The binder covers a largely helical surface of a DNA-binding ferritin-like protein of the Dps family. Methionine and tyrosine side chains form a nonpolar patch there, bordered by charged residues and by a loop whose backbone offers hydrogen-bonding partners.

Target sequence: MAAKWIETVTGSLEEKKQYREHKARVKALPTQYRTAVEAIERYLMYFGSITKGDVMVTMLDDLGDLFEQAAADGTPVRDIVGADPVEFVETFLANYSEGQWINKERQRLIRAIDGIADAEM

Starting minibinder, 70 residues: MNIEELKKEAKEIARELMKKKGGNFTEEEEADVLLTVEFAIEIFASYPEGDTREEILENAERFLKRRLGI

Folding the sequences together gives this model.
Amino acid sequence: MAAKWIETVTGSLEEKKQYREHKARVKALPTQYRTAVEAIERYLMYFGSITKGDVMVTMLDDLGDLFEQAAADGTPVRDIVGADPVEFVETFLANYSEGQWINKERQRLIRAIDGIADAEM
Amino acid sequence: MNIEELKKEAKEIARELMKKKGGNFTEEEEADVLLTVEFAIEIFASYPEGDTREEILENAERFLKRRLGI
């Protein structure tokens, strides 16, 4: 029974608990807000840019916080997402760029181009 | 549609893809892959007029390939 093994299992359980609490919060939302959150969640998962568990549950919690606060304030869903819901979601995702699966390749591209520019100077 | 069966099948796909990649996955990395595909299944399957069983598993496999860099 290694401490590393216990910490690994405990970390997964915490993320599972966090996700289940998120699901409960979303189900408790008024219908229009719940519908919006569920549609955004589906888009986020099909888009597939966030694949690490700790970042994923943080992102989902932040989404839930946003819509829960809007519901409490009476802010219409359209005022949250604006005229272009896809643009809203992609802007939202920018806050989690470190967790995106393509981030490593983005950094490789940036470094490659920067290396050319430096050599030309 | 049986969500628990879908999760089990998606985890089997995840294990096969990790084996195919042949990388050094720590126990923590493996647990994270299995956990995140479980979340993906929950979300894909919860949409009322969503995908068929086959479409859900296809999307879970795409999710896994992105996660694993395949």

None of these binders has been made or assayed, so all structures and binding effects are predictions. Each variant introduces binder substitutions into the running best, which is initially the starting design.

Variant 1 carries p.Ile43Phe in the binder's second helix, where the isoleucine rests against target Glu41 and Met45. The substitution is predicted to hurt binding severely. The binder cannot be placed reliably, so its new contacts are unknown, but a rigid aromatic ring may be too bulky for this space.

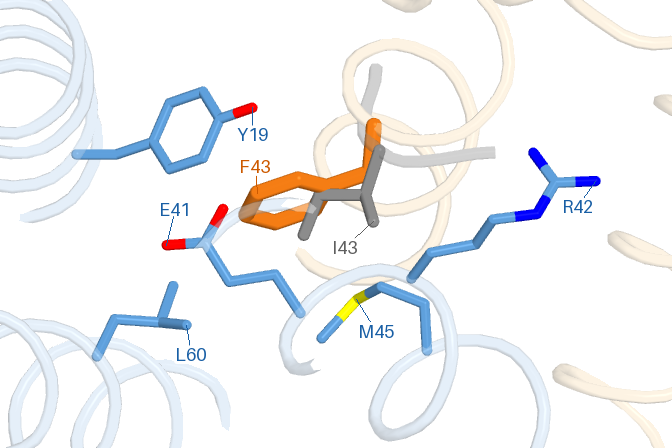
The p.Ile43Phe site, with the old side chain in gray, the new in orange, and target Tyr19, Glu41, Arg42, Met45 and Leu60 in blue. In every panel, a dashed line is a polar contact in that particular model; the text counts only contacts that most of the models share.

Variant 2 combines p.Ile43His with p.Tyr47Ser, replacing the same isoleucine and a loop tyrosine that contacts target Ala39 and Arg42. Introduced into the binder, the pair compromises predicted affinity. Binder His43 keeps the isoleucine's partners and hydrogen-bonds to target Tyr19, whereas Ser47 has no consistent partner. The new bond probably does not repay the loss of nonpolar surface, although either substitution could be responsible.

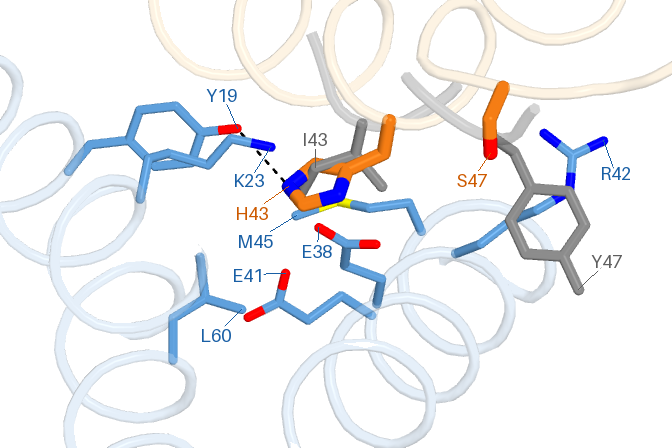
The p.Ile43His and p.Tyr47Ser sites with target Tyr19, Glu41, Arg42 and Met45.

Variant 3 pairs p.Glu27Trp with p.Asp51Tyr. Binder Glu27, in the second helix, grazes target Trp5 and Thr8, while loop residue Asp51 forms a salt bridge with target Arg42 and a hydrogen bond with target Tyr46. In the model, the pair renders the binder far less sticky toward the target. No dependable arrangement emerges. Removal of the salt bridge is a plausible cause, as is the added bulk.

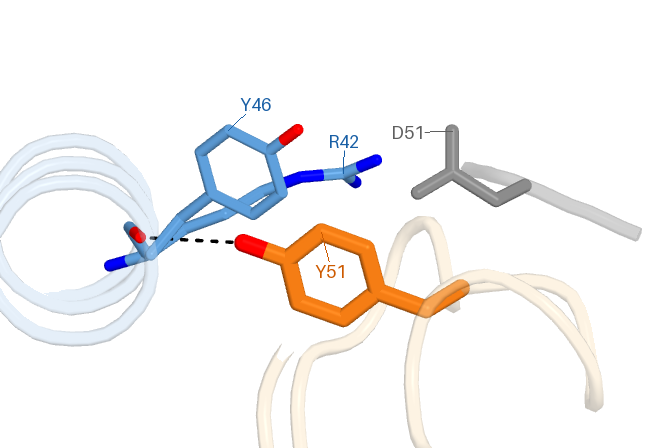
The p.Asp51Tyr site with target Arg42 and Tyr46.

Variant 4 makes p.Thr36His in the second helix, where the threonine lies against target Lys52 and Met56. Computed binding is lower. The histidine hydrogen-bonds to target Glu15 and the Gly53 backbone, but binder Asp32 loses its own bond to that glycine, and the binder's third helix loses some packing. The larger side chain seems to gain contacts at the expense of existing ones.

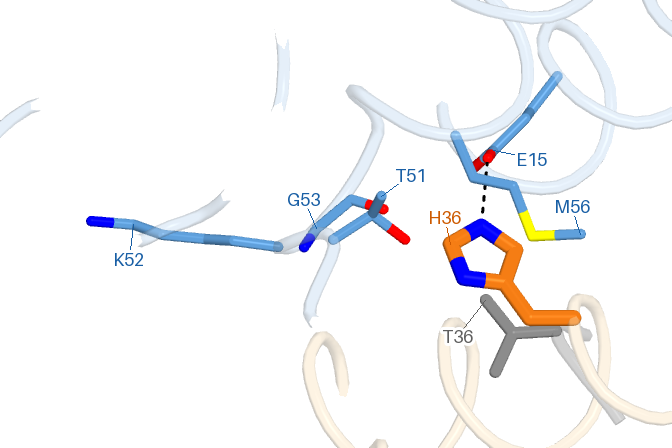
The p.Thr36His site with target Glu15, Lys52, Gly53 and Met56.

Variant 5 alters the third helix with p.Asn59Trp and p.Arg67Ala. The asparagine touches and hydrogen-bonds to target Tyr46, and the arginine touches target Thr51 and bonds to its backbone. The pair is expected to leave the binder on par with the running best, and is not retained. Both new residues keep the packing but give up the hydrogen bonds. Those bonds may be dispensable, or offset by new contact between binder Ala40 and target Met45.

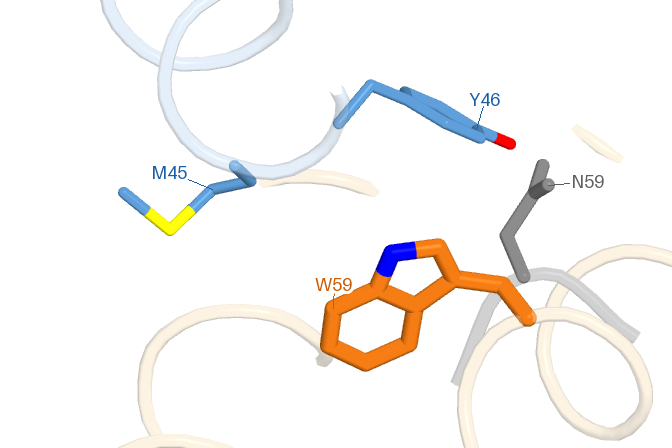
The p.Asn59Trp site with target Met45 and Tyr46.

Variant 6 carries p.Phe44Ala in the second helix, whose phenyl ring sits on target Met45 and Tyr46. Evaluated computationally, the substitution greatly hurts binding. No reliable complex is obtained, which suggests that the ring is an anchor that a methyl group cannot replace.

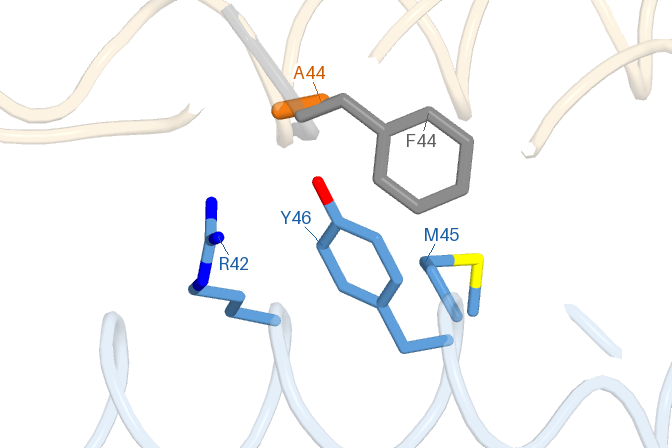
The p.Phe44Ala site, overlaid on the earlier design's pose, with target Arg42, Met45 and Tyr46.

Variant 7 joins p.Glu42Arg to p.Arg66Tyr. The second-helix glutamate contacts target Tyr19 and forms a salt bridge with target Lys23. The third-helix arginine bonds to the backbone of target Tyr46 and Phe47 and leans on target Gly48 and Trp101. Together, the substitutions give a severely compromised predicted affinity. The binder's position becomes uncertain. Charge reversal beside a lysine and loss of the arginine's backbone bonds could each contribute.

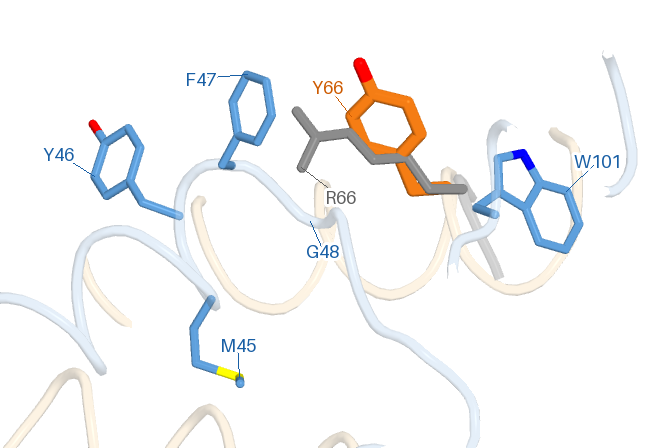
The p.Arg66Tyr site with target Tyr46, Phe47, Gly48 and Trp101.

Variant 8 contains p.Glu27Leu and p.Tyr47Ile, replacing the glutamate that skims target Trp5 and Thr8 and the tyrosine against target Ala39 and Arg42. As modelled, the binder is about as sticky as before, and the starting design remains the running best. The leucine reaches target Trp5, and the isoleucine keeps contact with target Arg42. An aromatic ring thus appears unnecessary at binder position 47, at least in this pairing.

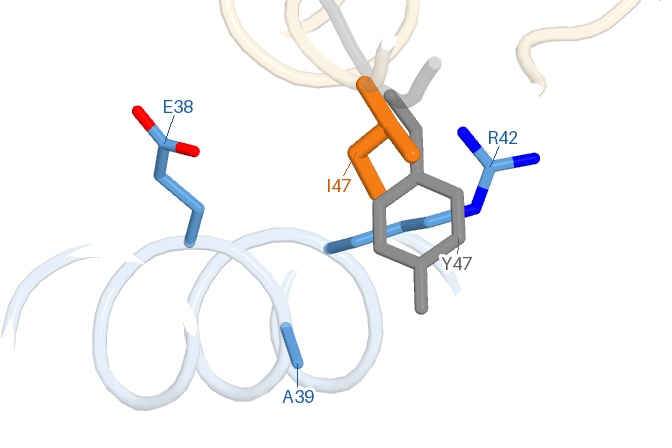
The p.Tyr47Ile site with target Glu38, Ala39 and Arg42.

Variant 9 introduces p.Glu38Asp and p.Glu42Leu into the second helix. These glutamates form salt bridges with target Lys16 and Lys23, respectively, and the latter also touches target Tyr19. Predicted binding is much lower, with no trustworthy placement of the binder. Shortening one acid and removing the other probably weakens charge pairing with the lysines, although the two effects cannot be separated.

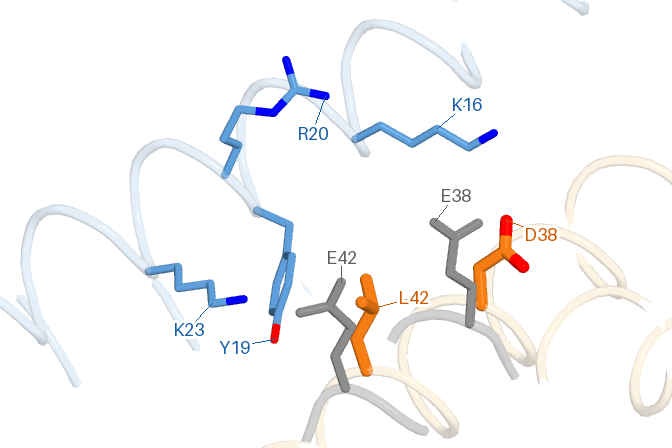
The p.Glu38Asp and p.Glu42Leu sites with target Lys16, Tyr19, Arg20 and Lys23.

Variant 10 combines p.Ala31Glu and p.Phe44Ile in the same helix. The alanine brushes target Ser12, and the phenylalanine covers target Met45 and Tyr46. In expected binding, the variant is far inferior to the running best. Its contacts cannot be assigned. A branched side chain may be a poor substitute for the flat ring, but the new glutamate could also interfere.

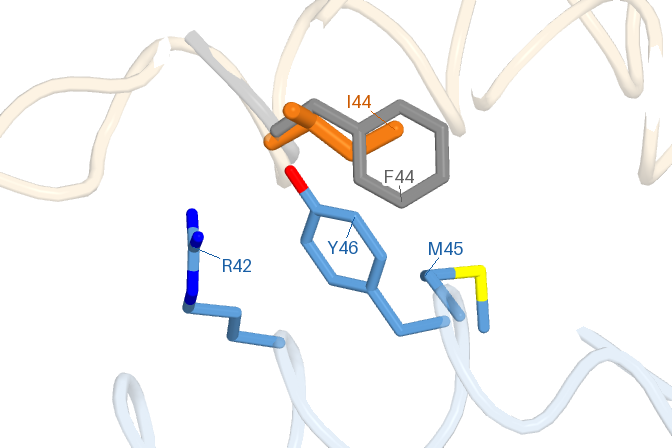
The p.Phe44Ile site, overlaid on the earlier design's pose, with target Arg42, Met45 and Tyr46.

Variant 11 makes p.Arg67Lys, where the arginine rests on target Thr51 and bonds to its backbone. The substitution is predicted to help binding, and is carried forward. Lysine preserves both interactions. Elsewhere, binder Ala40 gains contact with target Met45, while binder Thr36 and Phe39 lose contact with target Lys52 and Lys16, respectively. These mixed changes do not clearly explain the gain.

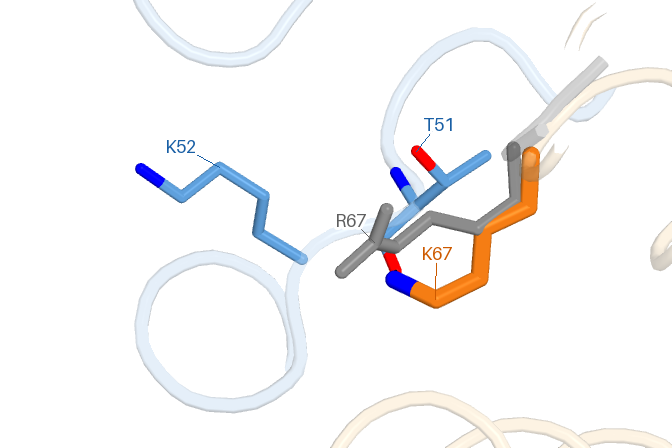
The p.Arg67Lys site with target Thr51 and Lys52.

Variant 12 adds p.Glu28Gln and p.Phe63Ser. In the running best, the second-helix glutamate has no lasting target contact, whereas the third-helix phenylalanine lies across target Met45, Thr51 and Met56. With this pair introduced, computed affinity is compromised. The glutamine stays unengaged, the serine bonds to the backbone of target Met45, and binder Lys67 loses its bond to target Thr51. Loss of the ring's packing is the likelier cause.

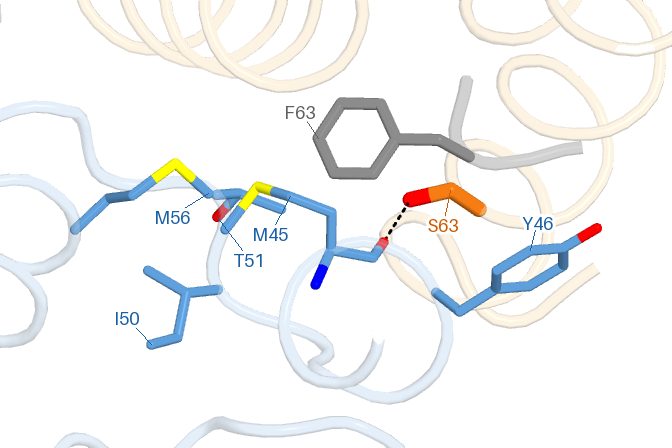
The p.Phe63Ser site with target Met45, Thr51 and Met56.

Variant 13 carries p.Asp51Thr and p.Phe63Ile, exchanging the aspartate paired with target Arg42 and the ring on target Met45, Thr51 and Met56. The modelled binder is rendered far less sticky. It shifts on the target, with the threonine only grazing target Arg42 and the isoleucine meeting target Met45 and Ser49. Losing both a salt bridge and a broad aromatic contact may leave it poorly seated.

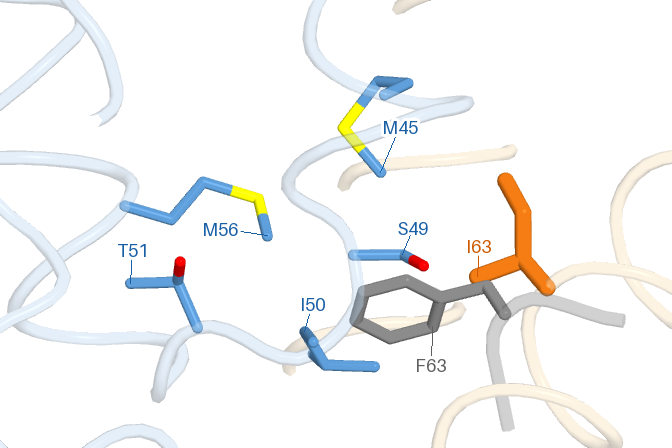
The p.Phe63Ile site with target Met45, Ser49, Thr51 and Met56.

Variant 14 places p.Glu30Ile and p.Phe39Ile in the second helix. The glutamate has no regular partner, and the phenylalanine contacts target Tyr19 and Val57. Predicted binding is higher, and both substitutions enter the running best. Binder Ile30 meets target Trp5, as binder Arg15 now does, and binder Ile39 sits against target Tyr19 and Met56. The benefit may come from covering the tryptophan, from a closer fit beside the methionine, or from both.

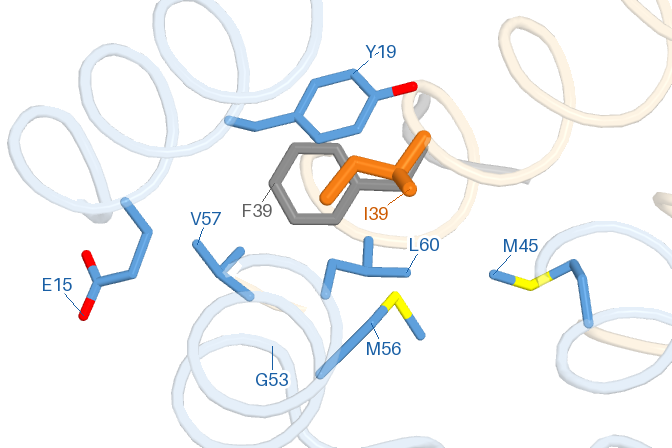
The p.Phe39Ile site with target Tyr19, Met56 and Val57.

Variant 15 pairs p.Asp32Ser with p.Phe44Tyr, again in the second helix. The aspartate bonds to the backbone of target Gly53, and the phenylalanine rests on target Met45 and Tyr46. The pair makes the binder far inferior to the running best in predicted binding. No convincing complex forms in the model. The tyrosine hydroxyl may be hard to bury, and the serine may not reach the target backbone.

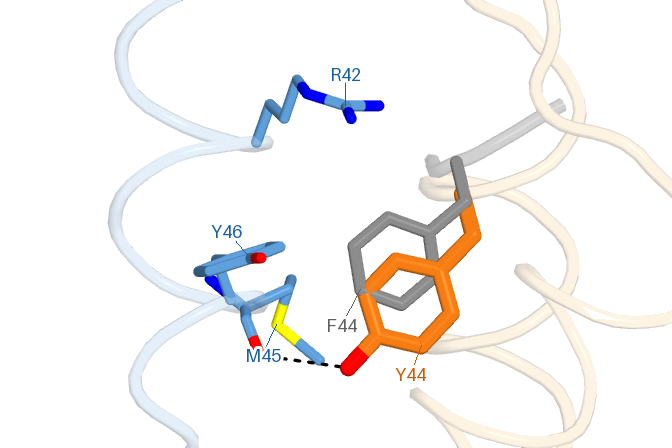
The p.Phe44Tyr site with target Arg42, Met45 and Tyr46.

Variant 16 makes p.Arg15Tyr in the first helix, where the arginine lies against target Trp5. By calculation, it neither helps nor hurts binding appreciably, and it is not kept. The tyrosine touches target Ala2 as well as Trp5, suggesting that extra contact at this edge adds little.

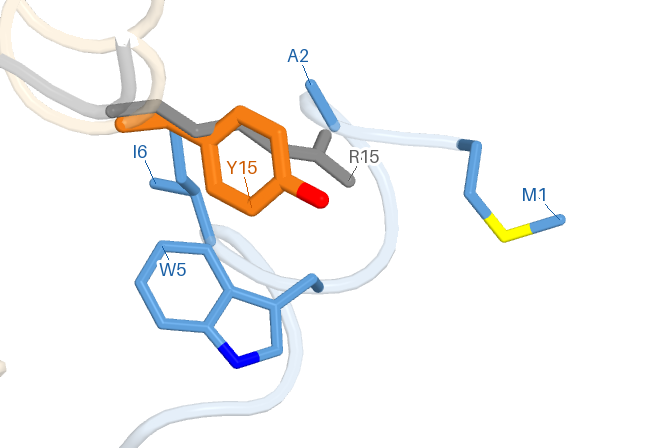
The p.Arg15Tyr site with target Met1, Ala2, Trp5 and Ile6.

Variant 17 combines p.Ser46Thr, at the end of the second helix, with p.Ile70Gln at the C terminus. Neither original residue consistently touches the target. The pair gives an improved predicted affinity and is retained. The threonine contacts target Glu38, binder Tyr47 gains a backbone hydrogen bond with target Arg42, and the glutamine finds no stable partner. Threonine's extra methyl group may help seat the helix end, although a contribution from the more polar terminus cannot be excluded.

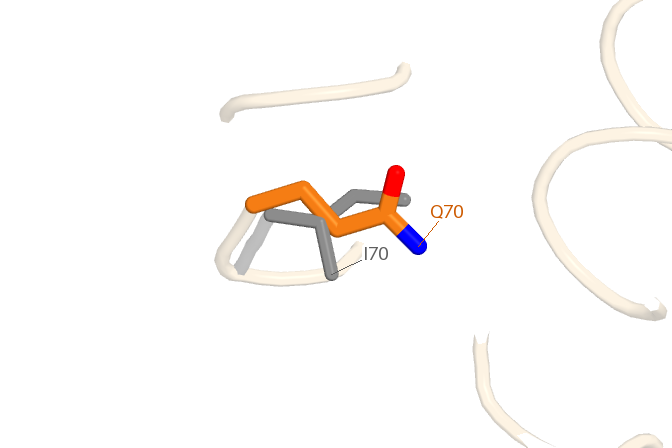
The p.Ile70Gln site, with no target residue near enough to be drawn.

Variant 17 is the best design overall and is predicted to bind far better than the starting design. It carries p.Glu30Ile, p.Phe39Ile, p.Ser46Thr, p.Arg67Lys and p.Ile70Gln.

Final sequence: MNIEELKKEAKEIARELMKKKGGNFTEEEIADVLLTVEIAIEIFATYPEGDTREEILENAERFLKRKLGQ

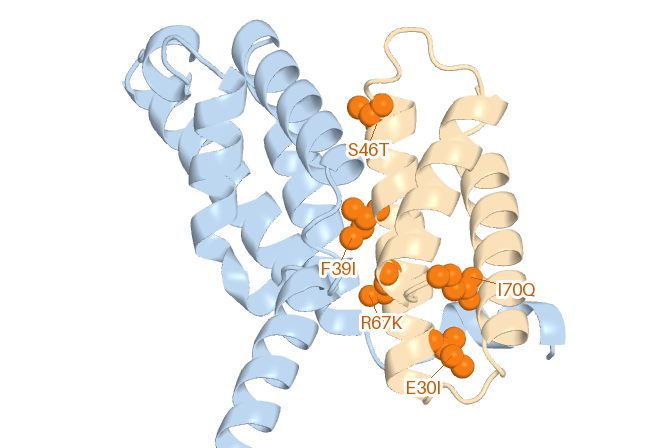
The whole final complex, with the target in pale blue, the binder in pale orange and side chains that differ from the start as orange spheres.

Against this target, the predictions favor a closely fitted nonpolar center over target Tyr19, Met45, Tyr46 and Met56. In the binder, this means phenylalanine at positions 44 and 63, isoleucine at 43 and a small residue such as threonine at 36. Single substitutions support the choices at 36, 43 and 44, whereas the evidence at 63 comes from pairs. Isoleucines at 30 and 39 are favored together, extending the nonpolar surface to target Trp5, and threonine at 46 is favored alongside glutamine at 70.

Around that center, the predictions favor acids at binder positions 42 and 51, facing target Lys23 and Arg42, and the best design engages the target backbone through its Asp32, Arg66 and Lys67. Binder positions 15, 47 and 59 tolerate some other large side chains. The changes to avoid are shrinking the central phenylalanines, placing rings at 36 or 43 and, on the evidence of paired substitutions, adding a hydroxyl at 44 or removing those two acids. New hydrogen bonds do not appear to compensate for disturbed packing at the center.